User: How does a small binder grip a site made of an exposed strand edge, whose backbone needs hydrogen-bond partners, and a largely greasy patch beside it? The target is an endoribonuclease from Mycobacteriales.

Target sequence: MSKNWEEEYGYSNAVRSGDLLFCSGQVGLEADGSAPTDPTRQYDLAFETIGKLLAEHGAAPADLVELISFHVDFPQHMTEFMAAKARFQNGARPAWTAVGVAALGMPGVLVEVKATARIGGA

Starting minibinder: SEEERVLAEARAKAEENARQLEAILRAEAANGEDQSLTARFLVNVPLDDGSEVEVPVTKHIRVEAPQ

In silico complex, binder last:
């Protein structure tokens, strides 16, 4: 299912270059494609999506080297975002840039998170 | 000038946002790990004609864990 999107729109969810895995930005959506109004739920979903993408490529949150997060209404809800990030990172300390933006590409989306990980033995 | 006032106001608003964010980072750093990020705030500043402009302001924030 997700591979058809990549082919149709000409992008990859993740690209490996040497020992680095570059992931496209991920957002937190329910199964029906809607963004939860609860920020904590939305942030956890965004990180869950990143976790699945990392796992597909043999990586885990501990392998993160960089995160860039794009936030609507920045810095509102950063307490909730930091909590979700801490739950996801499980001790990893990626270089983190947080960017305030006027909007993201879907109604109700509060955050988009772009991850880069180092993968072993490549 | 209006440009100078706008930039000064944007920096002041970003500094307040940065202090709020630093407090959140400091609470997390109390768990024993340094916290840092590059934050790019997008702040709204009113112009003389009543419209607003969005001004990006970058802050580098680092909080060390307690010793």
């Amino acid at each position: 299912m997700s591979k058809n999107w990549e082919e149709e729109y000409g992008y990859s969810n993740a690209v490996r270059s040497g020992d680095l895995l570059f992931c496209s930005g991920q957002v937190g959506l329910e199964a029906d494609g809607s963004a939860p109004t609860d920020p904590t739920r939305q942030y956890d979903l965004a990180f869950e999506t990143i976790g699945k993408l990392l796992a597909e490529h043999g990586a885990a949150p501990a392998d993160l080297v960089e995160l860039i997060s794009f936030h609507v209404d920045f810095p509102q809800h950063m307490t909730e975002f930091m909590a979700a990030k801490a739950r996801f990172q499980n001790g990893a300390r990626p270089a983190w840039t947080a960017v305030g933006v006027a909007a993201l590409g879907m109604p109700g989306v509060l955050v988009e998170v772009k991850a880069t990980a180092r993968i072993g033995g490549a | 000038s209006e440009e100078e006032r706008v930039l000064a106001e944007a920096r002041a608003k970003a500094e307040e946002n940065a202090r709020q964010l630093e407090a959140i980072l400091r609470a997390e750093a109390a768990n024993g790990e340094d916290q840092s990020l590059t934050a790019r705030f997008l702040v709204n500043v009113p112009l003389d004609d009543g419209s607003e402009v969005e001004v990006p302001v970058t802050k580098h924030i680092r909080v060390e864990a307690p010793q």

Advisor: The starting binder pairs its first strand with target residues W96 to G100 and lays its first helix across the target's F74, P75, M78, T79 and M82. Every structure and outcome here is computed, not measured.

User: The first trial changes binder positions 17 (N to I), 39 (A to Q) and 40 (R to D). N17 touches target P75, A39 touches F74, and R40 meets V99 while pairing its backbone with A98 and G100. Would you expect this to destabilise the complex?

Advisor: Yes, it is predicted to be far less stable, with no reliable pose. Glutamine may crowd F74 and aspartate suits strands poorly, but the mutations cannot be separated.

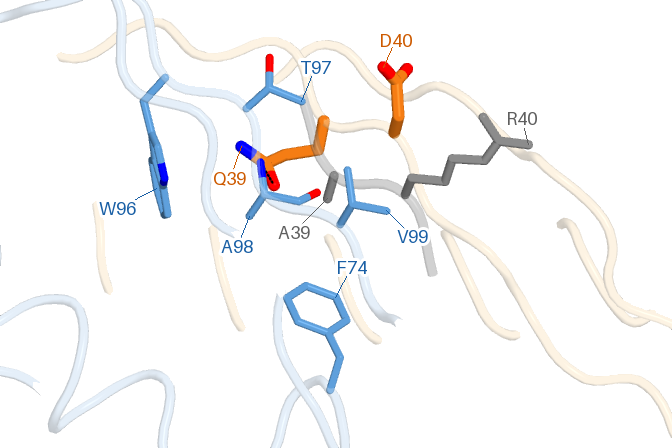
R40D and A39Q near target F74 and W96 to V99, with old side chains gray, new ones orange and target residues blue. Only one of the repeated predictions is pictured each time, with dashes for its possible hydrogen bonds; some don't hold up in repeat predictions, and the text doesn't count them.

User: Before I order F to A at position 41, whose ring rests on target F74 and P75, does it hurt binding?

Advisor: Yes, predicted binding suffers, and the pose becomes uncertain. A methyl group probably cannot replace the ring's cover over those nonpolar residues.

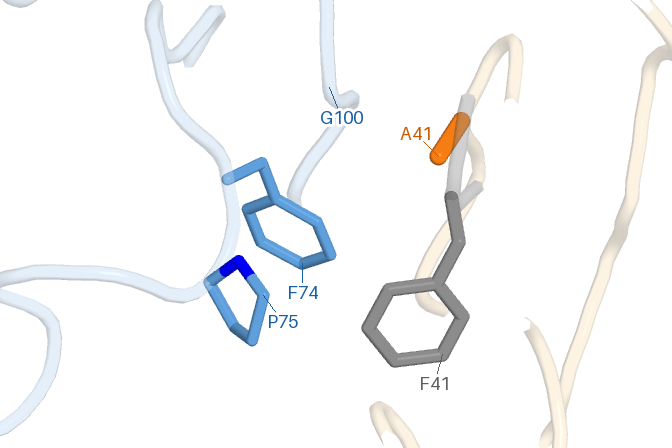
F41A with target F74, P75 and G100.

User: Weaker or stronger: R to Q at position 40 alone, the strand-pairing residue beside target V99?

Advisor: Stronger, by prediction, so this becomes the running best. Q40 keeps the same backbone bonds and V99 contact, which leaves the gain unexplained. Perhaps a shorter, neutral side chain sits more comfortably there.

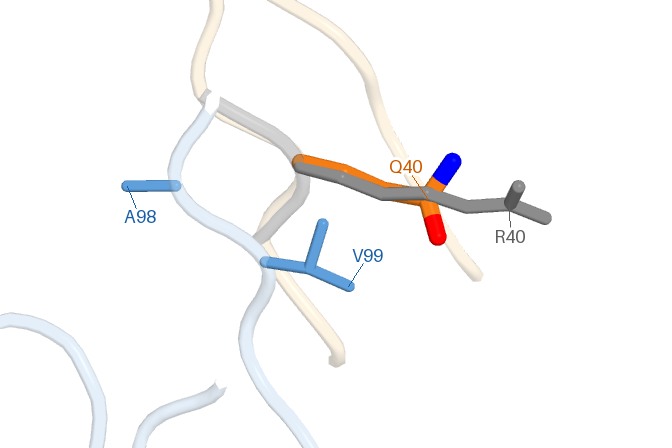
R40Q with target A98 and V99.

User: Binder I24 lies against target M78 and T79. Will the target be bound less tightly after I to F at position 24?

Advisor: Yes, less tightly in the prediction, with no dependable pose. The ring may be too bulky where the helices meet.

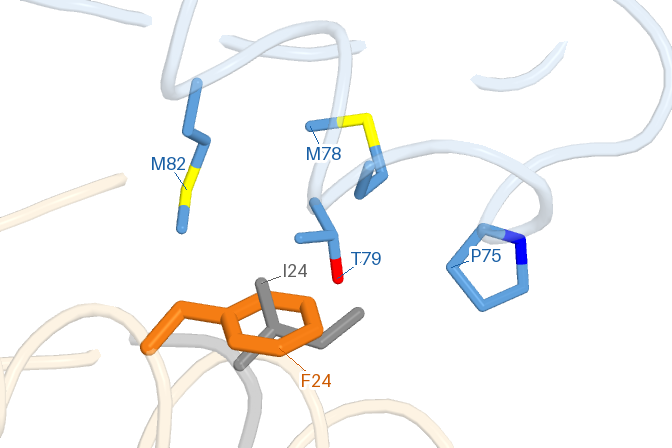
I24F with target P75, M78, T79 and M82.

User: Take L to F at position 21, L to M at 37 and E to Q at 54. L21 touches target F74 and M78, L37 touches W96, and E54 grazes A102. Would these destabilise the complex?

Advisor: No, predicted stability stays about the same, and the running best stands. F21 additionally reaches P75 and W96, M37 adds A98, and Q54 still grazes A102. Wider contact brings no net gain here.

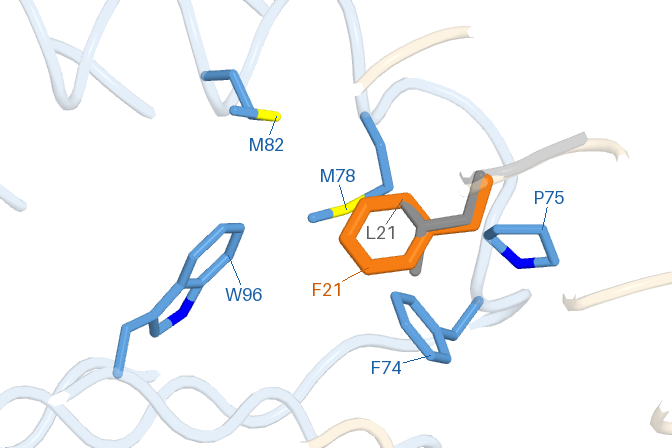
L21F with target F74, P75, M78, M82 and W96.

User: Binder A27, in the helix, has no lasting target contact. Before I order A to P at position 27, does it hurt binding?

Advisor: Yes, computed binding suffers. P27 makes no steady contact either, and neighbouring E28 loses target M82. Proline lacks a backbone NH and may shift the helix in this sequence.

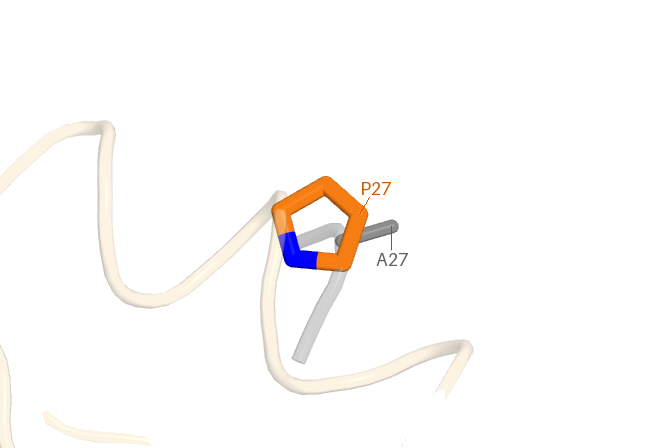
A27P, with no target residue close enough to draw.

User: Weaker or stronger: S to I at position 36, a strand residue that only brushes target W96?

Advisor: Predicted weaker, with no trustworthy pose. Isoleucine usually suits strands, and such a marginal contact does not explain the loss.

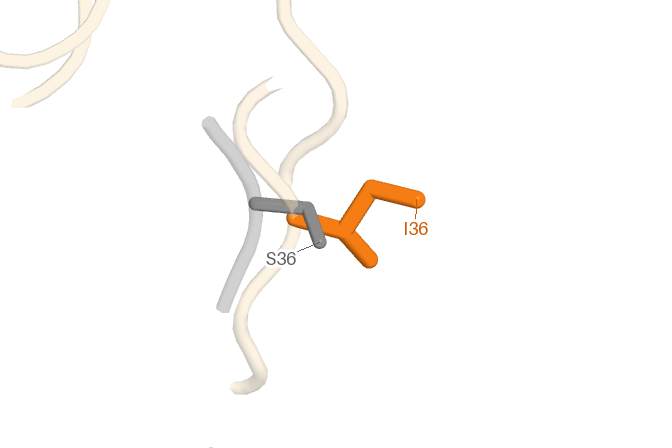
S36I, with no target residue near enough to show.

User: Consider E to Y at position 28, L to M at 37 and D to K at 48. E28 touches target M82, L37 touches W96, and D48 sits in a loop without steady contact. Will the target be bound less tightly?

Advisor: No, it is expected to be bound more tightly, and all three mutations enter the running best. Y28 lies on M82 and hydrogen-bonds to the backbone of target A83, M37 keeps W96, and K48 stays out of contact. An aromatic ring plausibly suits methionine better than glutamate does, though no mutation is isolated.

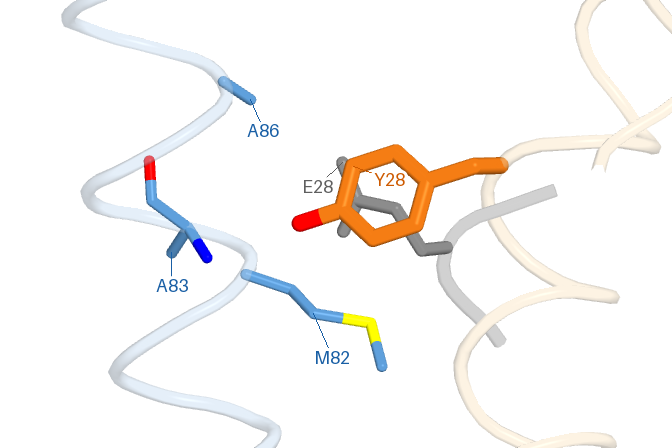
E28Y with target M82, A83 and A86.

User: What about L to E at position 21, L to Y at 25 and L to D at 42? These leucines touch target F74, P75 and M78; M82; and V101 and A102, respectively. Would you expect destabilisation?

Advisor: Yes, a large predicted destabilisation, leaving no reliable pose. Putting carboxylates against nonpolar surface is probably costly, while tyrosine's share is unknown.

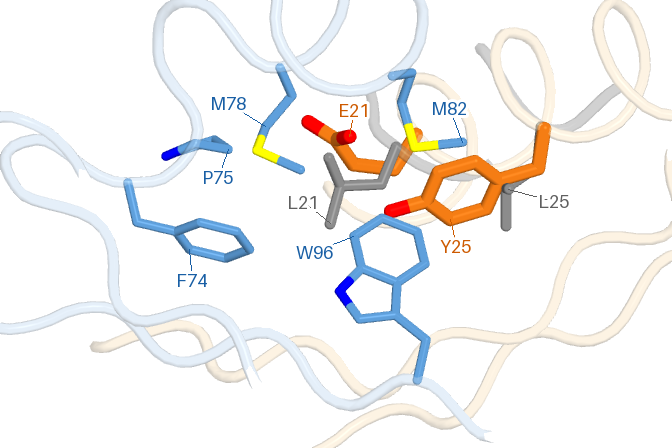
L21E and L25Y with target F74, P75, M78, M82 and W96.

User: Binder Y28 contacts target M82 and A83, T38 pairs with W96 and A98 while touching T97, and A39 meets F74. Before I order Y to I at position 28, T to W at 38 and A to V at 39, do they hurt binding?

Advisor: Yes, predicted binding suffers badly, and no pose is convincing. Added bulk may obstruct strand pairing, and isoleucine lacks tyrosine's ring and hydroxyl. Either could contribute.

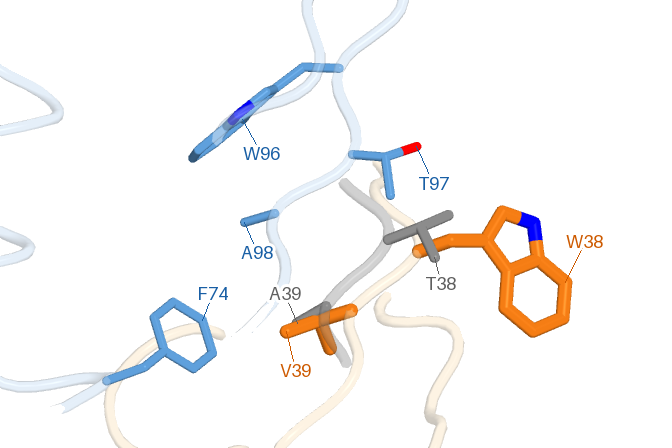
T38W and A39V with target F74, W96, T97 and A98.

User: Weaker or stronger: L to F at position 21, A to P at 27 and Q to V at 35? L21 touches target F74, P75 and M78, while the others make no steady contact.

Advisor: Much stronger, as modelled, and all three join the running best. F21 adds W96, while P27 and V35 stay out of contact. Binder L25 gains W96 and M37 gains A98, though I24 loses M82. The ring may knit the patch together, and valine may firm up the strand. Yet F21 was earlier part of a neutral trial and P27 alone was unfavourable, so context seems to matter and none earns sole credit.

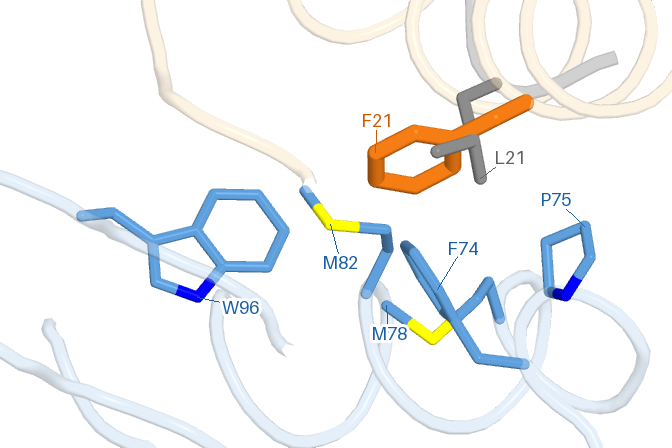
L21F with target F74, P75, M78, M82 and W96.

User: Will the target be bound less tightly after A to F at position 39, which faces target F74?

Advisor: Yes, far less tightly by prediction, with no settled pose. There is probably no room for a ring between the paired strand and F74.

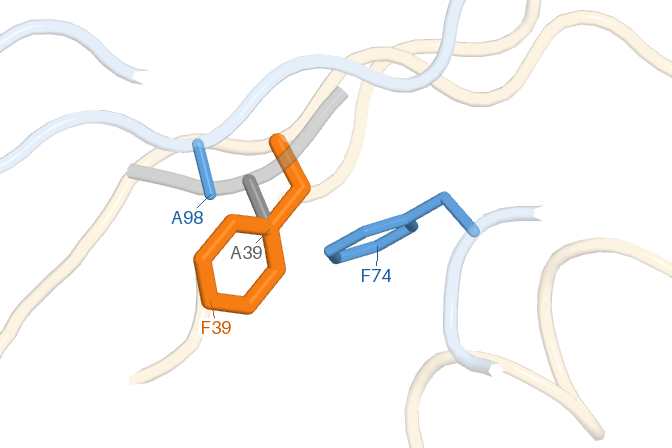
A39F with target F74 and A98.

User: The backbone of binder loop residue D34 hydrogen-bonds to target R93. Would you expect D to N at position 34 to destabilise the complex?

Advisor: Yes, the complex is likely much less stable. N34 only skims R93, and the hydrogen bond is gone. The side chains are similar in shape, so the negative charge may help hold this loop near the arginine.

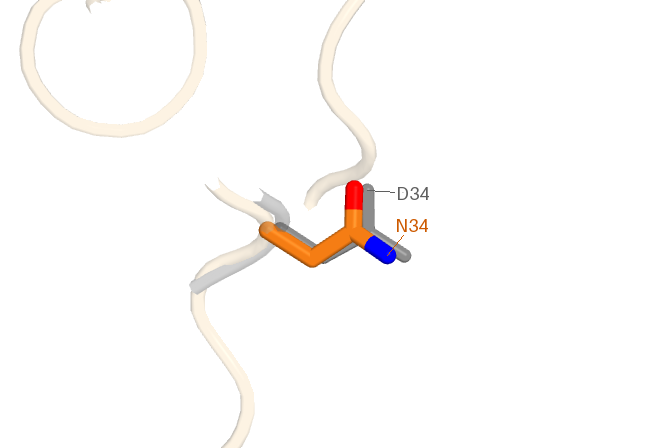
D34N, with no target residue within drawing range.

User: Before I order A to K at position 39, again opposite target F74, does it hurt binding?

Advisor: Yes, computed binding suffers greatly, and the pose is uncertain. Flexible lysine fails like rigid phenylalanine, suggesting limited space, and burying its charge could add to the cost.

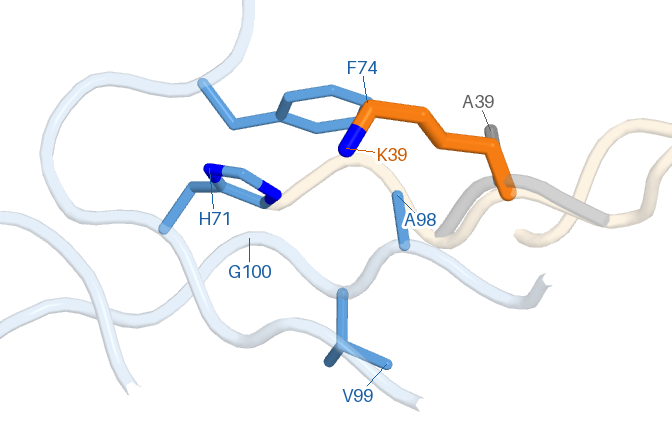
A39K laid onto the earlier design's pose, with target H71, F74 and A98 to G100.

User: Weaker or stronger: I to V at position 24, A to G at 39 and L to N at 42? I24 touches target M78 and T79, A39 touches F74, and L42 covers G100 to A102.

Advisor: Predicted far weaker, without a dependable pose. Each mutation removes nonpolar surface, and glycine may also loosen the strand, but their shares are unresolved.

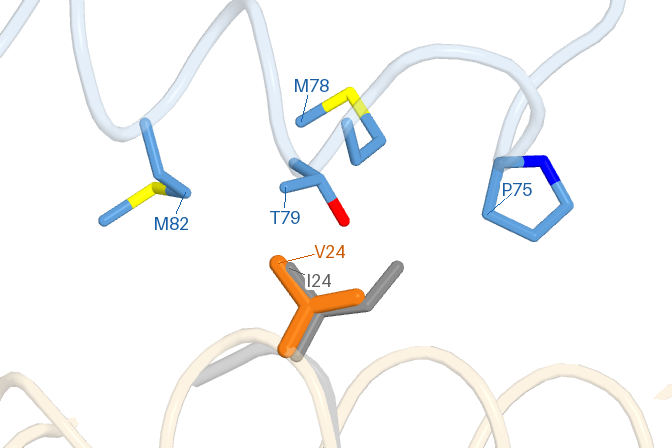
I24V with target P75, M78, T79 and M82.

User: Binder F21 spans target F74, P75, M78 and W96, Y28 touches M82, and Q40 pairs with the strand beside V99. Will the target be bound less tightly after F to A at position 21, Y to V at 28 and Q to L at 40?

Advisor: Yes, much less tightly in the model, with no credible pose. Losing both rings probably uncovers the greasy patch, and leucine's own effect cannot be read.

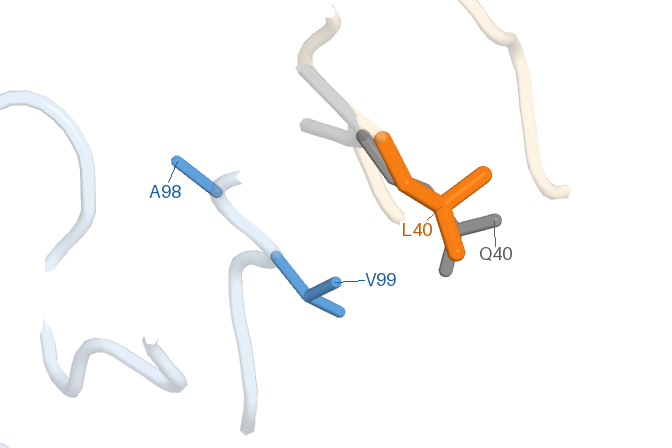
Q40L with target A98 and V99.

User: Take Y to F at position 28, Q to N at 40 and F to M at 41, which touch target M82; A98 to G100; and F74 and P75, respectively. Would these destabilise the complex?

Advisor: Yes, it is likely far less stable, and no reliable pose emerges. Conservative as they look, the mutations remove a hydroxyl, a methylene and a ring, any of which might matter.

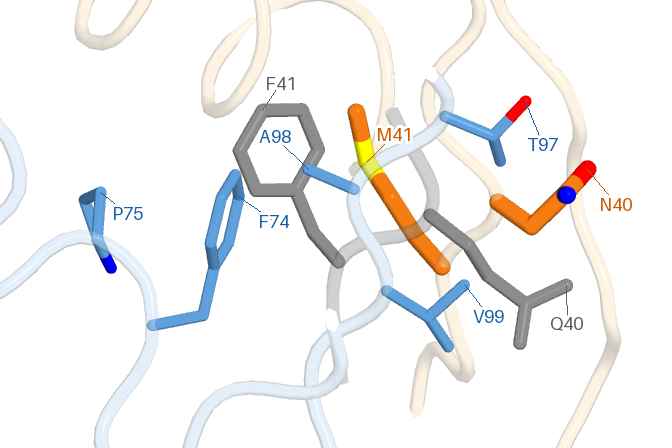
Q40N and F41M with target F74, P75 and T97 to V99.

User: Which design is best overall, and what does this target want?

Advisor: The best carries L21F, A27P, E28Y, Q35V, L37M, R40Q and D48K. Its predicted binding is far better than the starting design's, with a confidently modelled interface.

Final sequence: SEEERVLAEARAKAEENARQFEAILRPYAANGEDVSMTAQFLVNVPLKDGSEVEVPVTKHIRVEAPQ

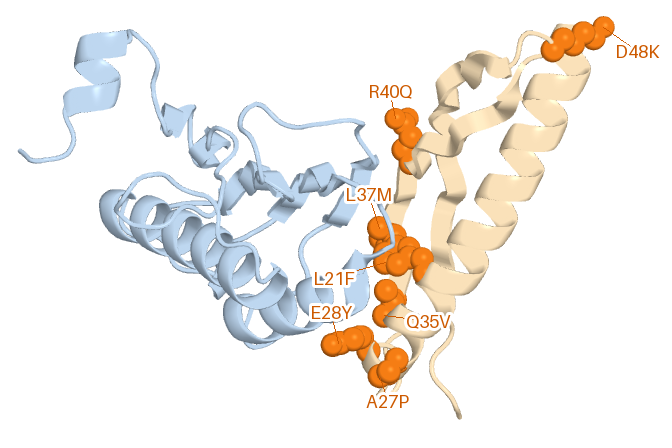
The final complex, with the target pale blue, the binder pale orange and changed side chains as orange spheres.

Advisor: The predictions favor a strand whose T38 and Q40 pair through their backbones with target W96, A98 and G100. They favor small alanine at binder position 39, an aromatic ring at 41 over target F74 and P75, and glutamine over arginine at 40. Acidic binder residues suit target R93, with E33 forming a salt bridge and D34 a backbone hydrogen bond.

On evidence mostly from combined mutations, they also favor nonpolar cover from binder F21, I24, L25 and Y28 over target M78, M82 and W96, supported by M37 and L42 along the strand.

They disfavor bulk at binder positions 24 and 39, isoleucine at 36, alanine at 41, neutralising D34 and, less certainly, charges against the greasy patch.